Interviewer: The target is a DUF943 family protein from Enterobacterales: MKTNLKATLIVLSLFFLTSASYVSWLDSTPVKIIAVHQEENFSEVLVRYFPITDTGKIKWWAKNKELLKNKYTIPSPGSNGNFYINFWDFGEGYKEQGKYDRRCFADMMPLKNCIDKNAVFSVENGRDGSILFTVYDGTYHMESGGEVKKLKTNQINLF

The starting binder is a nanobody: QVQLVESVGGLVQPGDSLRLSCAASGPTVRIKVYAWFRQVPGKEREFVSHILSNGITDYADSVEGRFTISRDSAKRTVYLQMNTLAPEDTAAYYCAASTKRTFAIDFPNAYYSWGQGTLVTVSS

Structure prediction before any mutation:
Amino acid sequence: MKTNLKATLIVLSLFFLTSASYVSWLDSTPVKIIAVHQEENFSEVLVRYFPITDTGKIKWWAKNKELLKNKYTIPSPGSNGNFYINFWDFGEGYKEQGKYDRRCFADMMPLKNCIDKNAVFSVENGRDGSILFTVYDGTYHMESGGEVKKLKTNQINLF
Amino acid sequence: QVQLVESVGGLVQPGDSLRLSCAASGPTVRIKVYAWFRQVPGKEREFVSHILSNGITDYADSVEGRFTISRDSAKRTVYLQMNTLAPEDTAAYYCAASTKRTFAIDFPNAYYSWGQGTLVTVSS
């Protein structure tokens, strides 16, 4: 029994160390912007190696928002000042629509102008000039002072 | 509709340089991207280089350091300076242009305006 407990704790420790190293490696890989599809005030950004942690995603935005503005002209606010930026994992790349529910882009010629719907992040402005970040399981709010707060998850956790 | 006309290509020897040009004519609609693609018979068109209206450039890995894209806005002309040419650079070269905000940079189906192509042959 004591030997089995020690072996179990060692295996769990190795698992956590391996998992932590893998997550750190994934978040540190440089993001590659594959394409940007723009329609009015909606920007669809196709990426590889996007950070997998919420902190990684928001830090990447903060570090790269000038690149997005200067190279890609995003955000591109509408007449009411609103903008929407959606980030999609590029995955296996552009595919035909086929019989699948895919995101297709009218600014490219068919047939290979669609992607699988692997959304990873989105950014939009709030009415007060704040920034809202949407991630897999929630929303973060960045106030004008740069402070970032996750919206109350108790309302979202449902139990 | 924007029309694109490439310069005449050529037959050169390995190590030589060649400069291609592509002149745009037609409506005054602002061109946001010029690109060069190339195609070997039996293969798909391959991205070579692009230049954005703000001057930002990018290159395929196979040509980076050897090829340089540039533009002259007054002449509405894009250039491809090809240095240190090798037999694997033998292809038909096509210029392409887009007036759309899309940046599907490596993908031919993002471009609606194309030149007729010009052959570059690098002897082996």
């Amino acid at each position: 029994m004591k030997t089995n407990l020690k072996a179990t704790l060692i295996v769990l420790s190795l698992f956590f160390l391996t998992s932590a190293s893998y997550v750190s490696w994934l978040d540190s890989t440089p993001v590659k912007i594959i394409a940007v599809h723009q329609e009015e005030n909606f920007s669809e950004v196709l990426v590889r190696y996007f950070p997998i942690t919420d902190t990684g995603k928001i830090k990447w935005w903060a570090k790269n928002k000038e690149l997005l503005k200067n190279k890609y002209t995003i955000p591109s606010p509408g007449s009411n000042g609103n903008f929407y930026i959606n980030f999609w994992d590029f995955g296996e790349g552009y595919k035909e629509q086929g019989k699948y529910d895919r995101r297709c882009f009218a600014d490219m010629m068919p047939l290979k102008n669609c992607i699988d719907k692997n959304a990873v992040f989105s950014v939009e402005n709030g009415r007060d000039g704040s920034i809202l970040f949407t991630v897999y399981d929630g929303t973060y709010h960045m106030e004008s002072g740069g402070e970032v707060k996750k919206l109350k998850t108790n309302q979202i956790n449902l139990f | 509709q924007v029309q694109l006309v490439e310069s005449v290509g050529g037959l050169v020897q390995p190590g030589d340089s060649l400069r291609l040009s592509c002149a745009a004519s037609g409506p005054t609609v602002r061109i946001k991207v010029y690109a060069w693609f190339r195609q070997v018979p039996g293969k798909e068109r391959e991205f070579v280089s692009h230049i954005l209206s703000n001057g930002i450039t990018d290159y395929a890995d196979s040509v980076e350091g050897r090829f340089t894209i540039s533009r002259d806005s007054a002449k509405r002309t894009v250039y491809l300076q090809m240095n240190t040419l090798a037999p694997e650079d033998t292809a038909a070269y096509y210029c392409a242009a887009s007036t759309k905000r899309t940046f599907a940079i490596d993908f031919p189906n993002a471009y609606y305006s194309w030149g007729q192509g010009t052959l570059v042959t690098v002897s082996s």

Where do they meet?

Designer: Mostly along the binder's CDR3 loop. Numbering each chain sequentially, its Phe103 pairs backbones with target strand residue Val36 and lies against Val36 and Tyr72. Binder Phe107 sits among target Ile34, Phe90, Tyr94 and Met108, while binder Asn109 hydrogen-bonds to a target loop at Met109 and Lys112. From CDR2, Ile56 touches Lys71 on a target helix. All structures and binding outcomes here are computed, not measured.

Interviewer: What does F103M/A104N/Y111L do in CDR3?

Designer: The mutant is far less likely to bind, by the model, and has no reliable pose. Losing the ring against target Val36 and Tyr72 could matter, as could putting a polar amide beside target Met108.

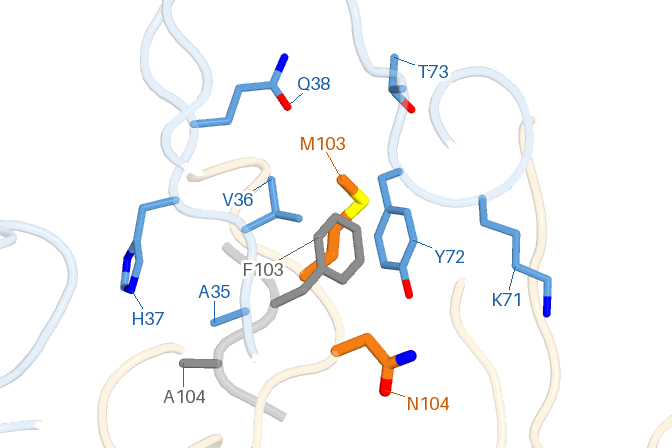
F103M/A104N near target Val36, His37 and Tyr72, with old side chains gray, new ones orange and target residues blue. In every panel, a dashed line is a polar contact in that particular model; a bond that most other predictions lack is treated as absent in the text.

Interviewer: And V33I/F107V?

Designer: Predicted binding becomes much less likely, with no dependable placement. Binder Val33, in CDR1, has no stable contact to lose, so I suspect valine at 107 is too small for the hydrophobic pocket that phenylalanine occupies.

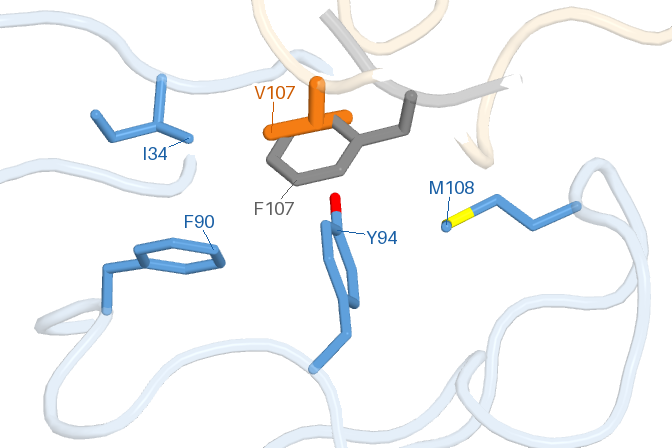
F107V among target Ile34, Phe90, Tyr94 and Met108.

Interviewer: What about A104T/F107V/A110I?

Designer: The model again finds binding far less likely and cannot settle on a complex. The shared F107V points toward the pocket, though enlarging two alanines, one against target Met108, might also crowd the loop.

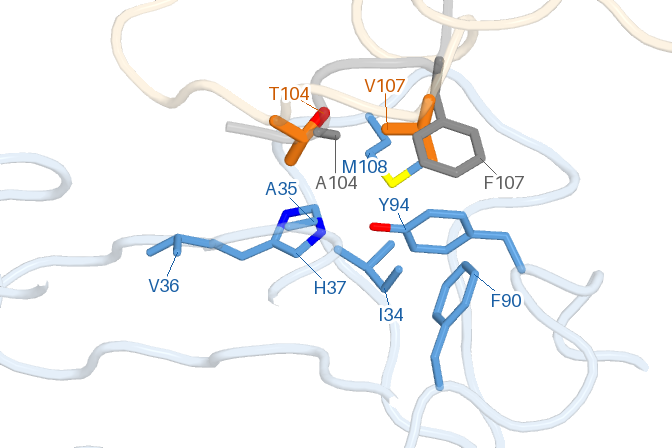
A104T/F107V near target Ile34, Tyr94 and Met108.

Interviewer: How does L52S/F103W/Y112D fare?

Designer: It is more likely to bind, by the model, and becomes the parent sequence. Binder Trp103 keeps phenylalanine's contacts and also reaches target Lys71. Binder Ser52 has no lasting contact, and Asp112 gives up tyrosine's packing against target Met109. The broader ring is the plausible gain, though it is not isolated.

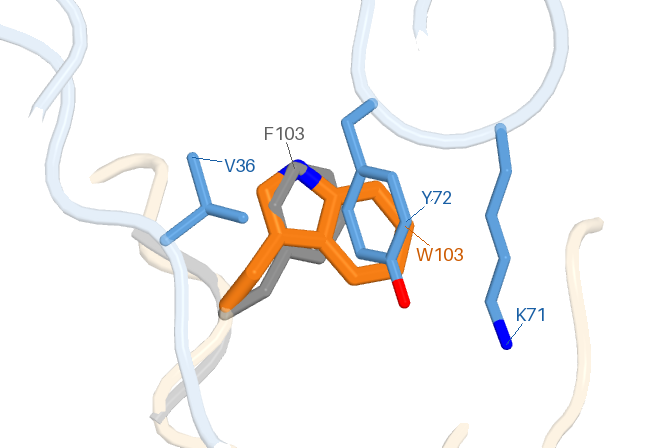
F103W beside target Val36, Lys71 and Tyr72.

Interviewer: From there, I56V/W103Y/A110G?

Designer: This mutant is predicted to be much less likely to bind. Binder Val56 still touches target Lys71, but Tyr103 does not, and binder Asn109 comes away from target Met108. The smaller ring may cover too little, and glycine may loosen CDR3.

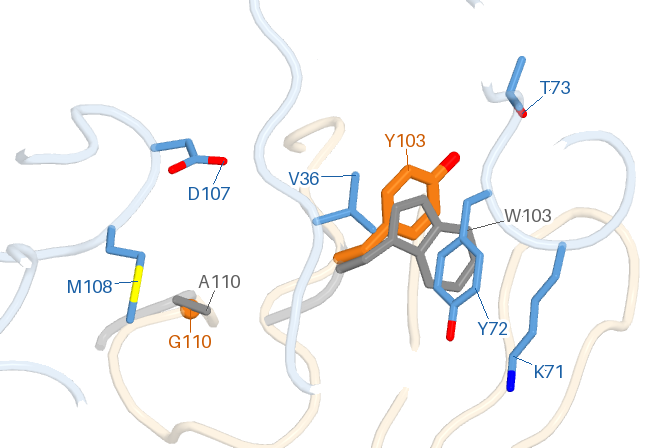
W103Y/A110G with target Val36, Lys71, Tyr72 and Met108.

Interviewer: What happens with K100Y/D112H?

Designer: The modelled likelihood of binding rises, and both replacements carry forward. Binder Tyr100 rests on target Asp107 as lysine did, while His112 recovers the contact with target Met109. A ring probably suits that methionine better than a carboxylate, although binder Asn109 loses its packing against target Met108.

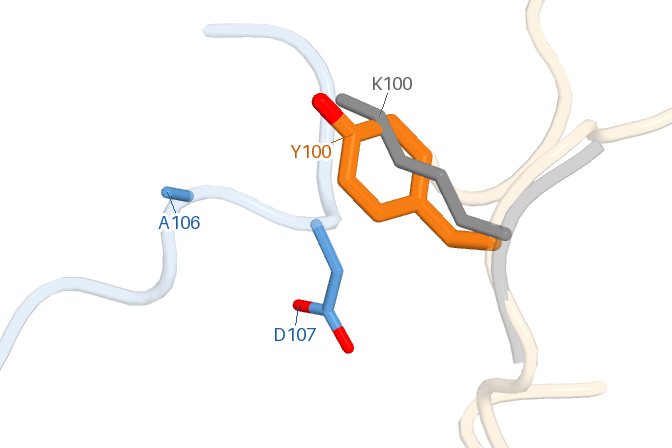
K100Y beside target Ala106 and Asp107.

Interviewer: And S52L/D58E/T102I?

Designer: More likely to bind, by the model, so this is the new parent sequence. Binder Ile102 trades threonine's hydrogen bond to target Asp107 for packing against His37, Asp107 and Met108. In CDR2, the longer Glu58 keeps the salt bridge to target Lys71 and adds packing, while Leu52 only grazes target Thr73.

Binder Arg101 gains a backbone pairing with target Gln38, and binder Asn54 a bond to Thr73, though Ala104 and Asn109 shed contacts with the target's methionines. Isoleucine may seat CDR3 better along the strand, but the replacements share the credit.

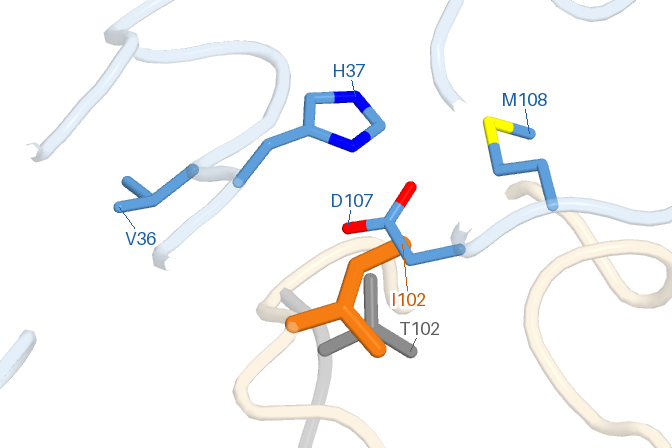
T102I among target His37, Asp107 and Met108.

Interviewer: What does R30S/I105R do?

Designer: It makes predicted binding more likely, and both join the parent sequence. Neither position, in CDR1 or CDR3, holds a target contact before or after, so direct contacts don't explain it. Elsewhere, binder Asn54 switches from target Thr73 to the Lys71 backbone, Arg101 bonds to the backbone of target Glu40, and Asn109 regains target Met109 packing. Binder Glu58 and Trp103 lose packing against Lys71 and Val36, respectively.

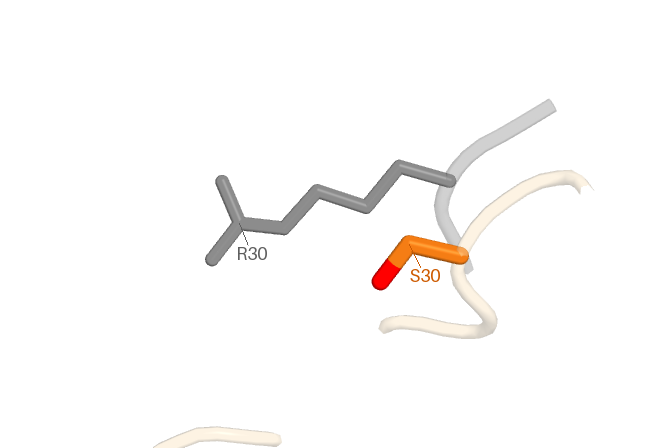
R30S, with no target residue near enough to draw.

Interviewer: How about Y100S/I102T/R105F?

Designer: Binding is far less likely, by the model. The smaller Ser100 and Thr102 surrender the packing around target His37, Asp107 and Met108, and binder Arg101 loses its bonds to target Gln38 and Glu40. New contacts, including binder Phe105 against target Tyr72, apparently cannot compensate.

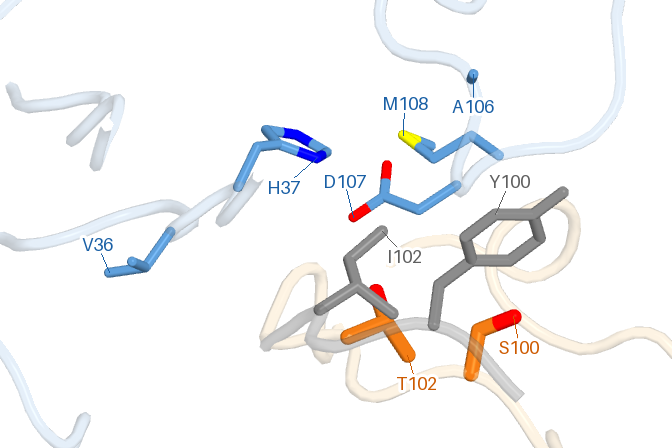
Y100S/I102T near target His37, Asp107 and Met108.

Interviewer: And E58D/Y100R/W103F?

Designer: The predicted chance of binding drops sharply. Binder Asp58 loses the salt bridge, and Phe103 misses target Ile33, Ile34, Ala35 and Lys71, all of which tryptophan covers in the parent sequence. Binder Arg100 adds a bond to the backbone of target Ala106, but Arg101 separates from target Gln38.

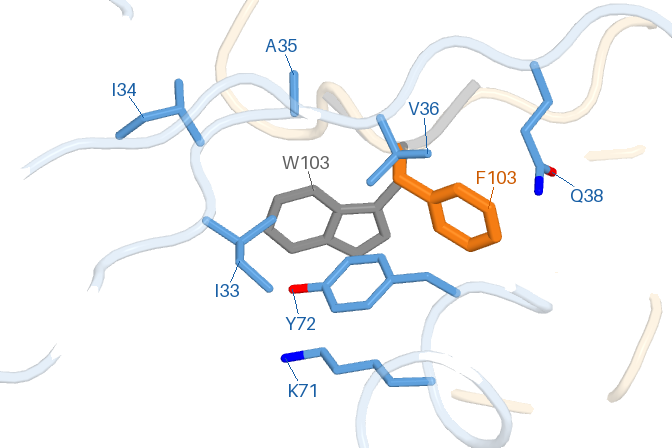
W103F with target Ile33, Ile34, Ala35, Gln38 and Lys71.

Interviewer: What if it is E58D/Y100S/W103F?

Designer: That too is much less likely to bind, by the model. Here Asp58 keeps the salt bridge and Phe103 reaches target Lys71, so losing those cannot explain both mutants. Both lack tryptophan's reach across target Ile33 to Ala35, a possible common cause. Both also replace binder Tyr100, and serine there only brushes target Asp107.

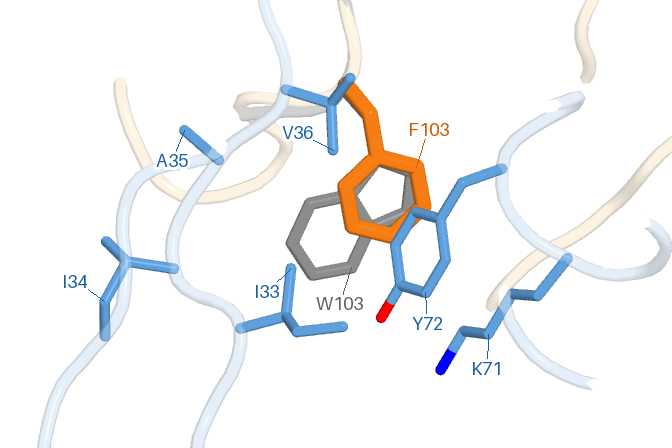
W103F with target Ile33 through Val36, Lys71 and Tyr72.

Interviewer: What comes of F107Y/A110T?

Designer: The model rates it less likely to bind. Binder Tyr107 stays in the pocket but loses target Met108, as does binder Ile102, while Thr110 picks that methionine up. The added hydroxyl may suit the pocket poorly, or threonine may disturb the packing nearby.

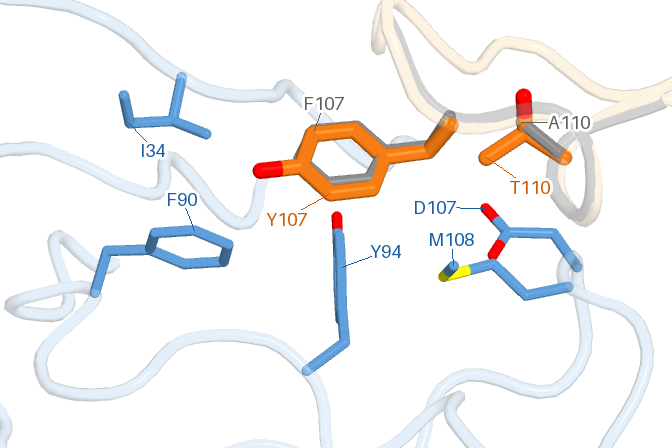
F107Y/A110T among target Ile34, Phe90, Tyr94 and Met108.

Interviewer: And E58W/I102M?

Designer: This mutant is far less likely to bind in the prediction. Binder Met102 touches the same residues as isoleucine, whereas Trp58 lies against target Lys71 and Tyr72 without a salt bridge. The lost charge pair is a reasonable suspect, though methionine's flexibility could also cost something.

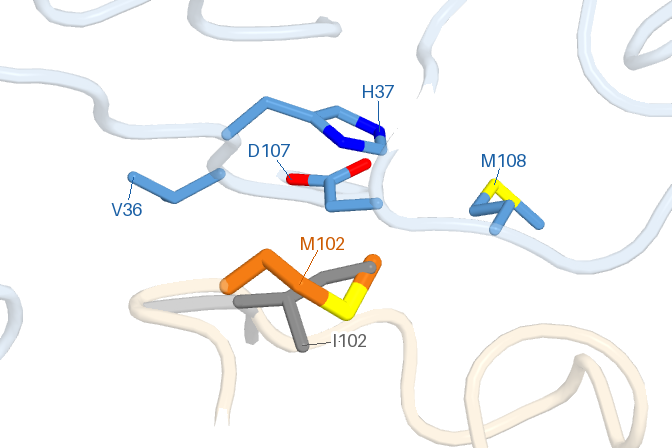
I102M beside target His37, Asp107 and Met108.

Interviewer: What about L52I/W103S/N109M?

Designer: Modelled binding is much less likely, and no trustworthy pose emerges. Serine removes the large ring spanning the target's strand and helix, and methionine cannot reproduce asparagine's side-chain hydrogen bonds. Either seems a likelier cause than replacing binder Leu52, which hardly meets the target.

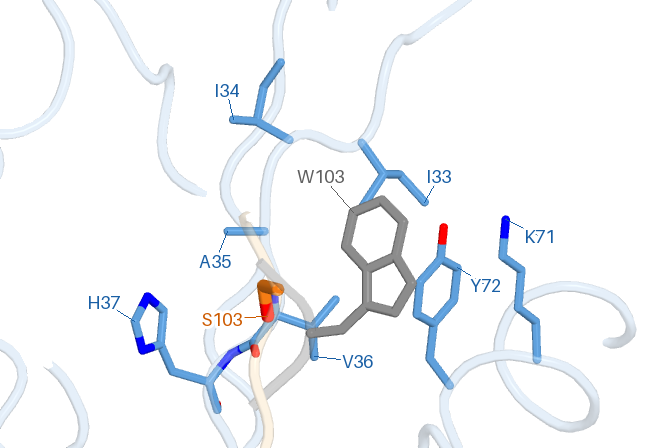
W103S laid onto the parent sequence's pose, near target Ile33 through His37, Lys71 and Tyr72.

Interviewer: How does Y100Q/N109D/Y111K do?

Designer: By the model it is far less likely to bind, again without a credible placement. Binder Asn109 bonds to the backbone of target Met109 and Lys112. Aspartate is similar in shape, but its side chain cannot donate a hydrogen bond, which may matter alongside the removal of two tyrosines.

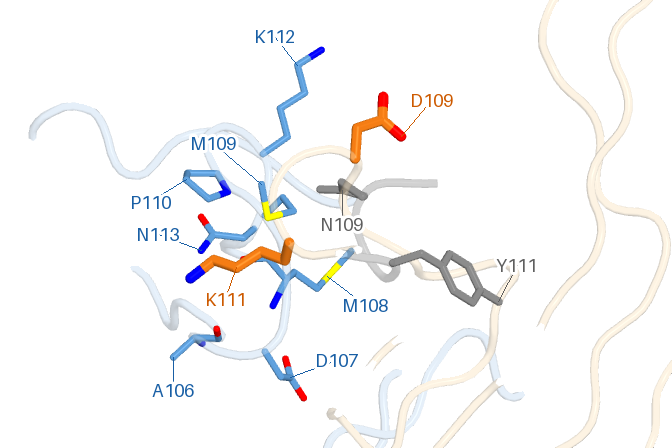
N109D/Y111K laid onto the parent sequence's pose, near target Met108, Met109 and Lys112.

Interviewer: And I102T/F107Y?

Designer: Less likely to bind, the model says. Binder Thr102 regains its hydrogen bond to target Asp107, but both replaced positions lose target Met108, and binder Arg101 loses its bonds to target Gln38 and Glu40. That suggests nonpolar packing is worth more here than the recovered bond.

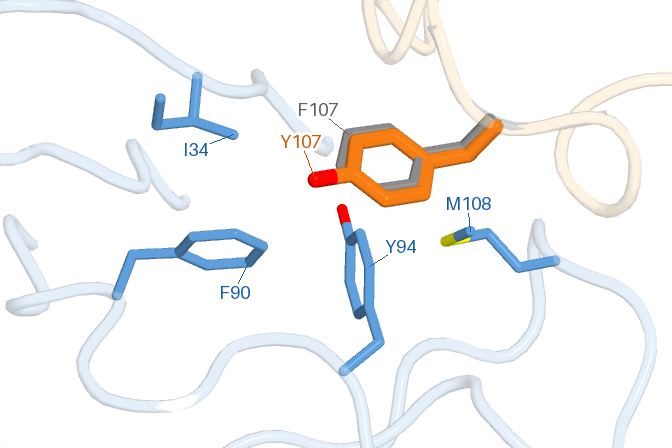
F107Y among target Ile34, Phe90, Tyr94 and Met108.

Interviewer: What happens with I56Q/Y100K/A104F?

Designer: Its computed likelihood of binding falls steeply. Binder Phe104 gains contact with target His37, Asp107 and Met108, yet Gln56 leaves target Lys71, Lys100 leaves target Asp107, and Arg101 leaves target Gln38. A bulky ring in place of alanine may push its neighbors out of position.

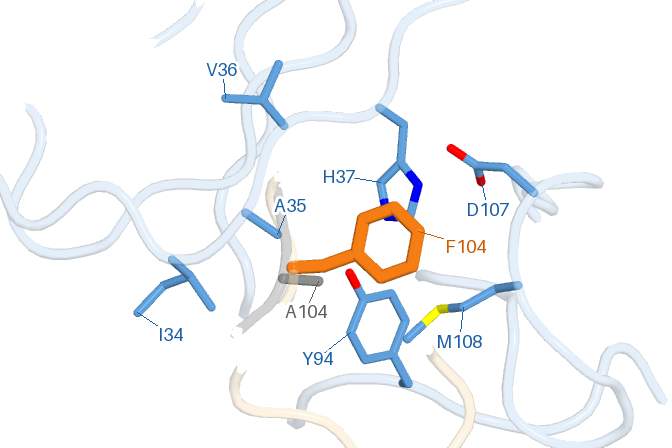
A104F near target His37, Asp107 and Met108.

Interviewer: And I56V/R101K?

Designer: It is about as likely to bind, by the model, and the parent sequence stays. Binder Val56 still meets target Lys71. Binder Lys101 keeps the backbone pairing and packing with target Gln38 while dropping arginine's bonds to Glu40 and Ser76, which suggests those two are dispensable.

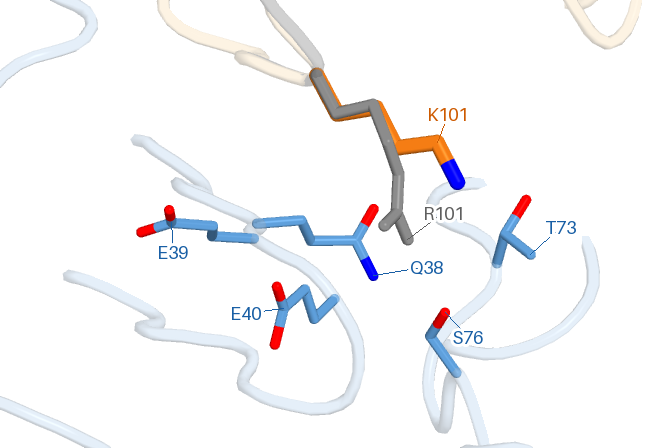
R101K beside target Gln38, Glu40 and Ser76.

Interviewer: Which design comes out best overall?

Designer: The one carrying R30S/D58E/K100Y/T102I/F103W/I105R/Y112H, with Leu52 restored. It has a confidently predicted interface and is far more likely to bind than the start, by the model: QVQLVESVGGLVQPGDSLRLSCAASGPTVSIKVYAWFRQVPGKEREFVSHILSNGITEYADSVEGRFTISRDSAKRTVYLQMNTLAPEDTAAYYCAASTYRIWARDFPNAYHSWGQGTLVTVSS

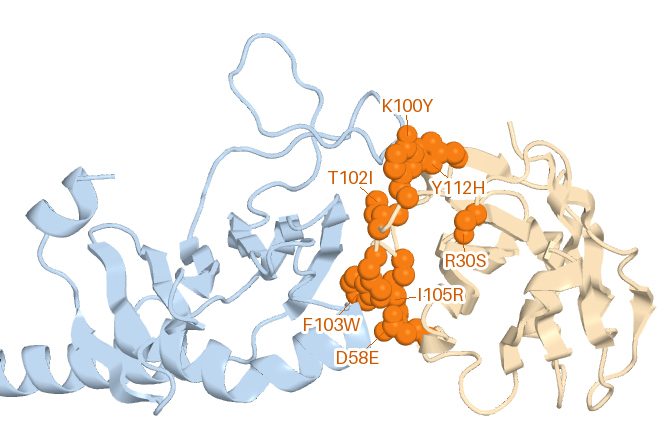
The final complex, with the target pale blue, the binder pale orange and side chains that differ from the start as orange spheres.

Interviewer: So what does this target want from a binder?

Designer: The predictions favor a CDR3 that pairs its backbone with target Val36 and Gln38 and covers the nonpolar surface nearby. That means a broad tryptophan at binder 103, isoleucine at 102 against target His37 and Met108, and phenylalanine at 107 in the pocket by target Phe90 and Tyr94. They also favor binder Asn109 for bonding to the target loop's backbone, rings at 100 and 112 against that loop, and, facing target Lys71, glutamate at 58 with an aliphatic residue at 56.

Because the replacements come in groups, each preference is an inference. Within that limit, the predictions tolerate lysine at binder 101 but argue against shrinking 103 or 107, adding a hydroxyl at 107, returning to threonine at 102, enlarging Ala104, or giving up the charge at 58 or the amide at 109.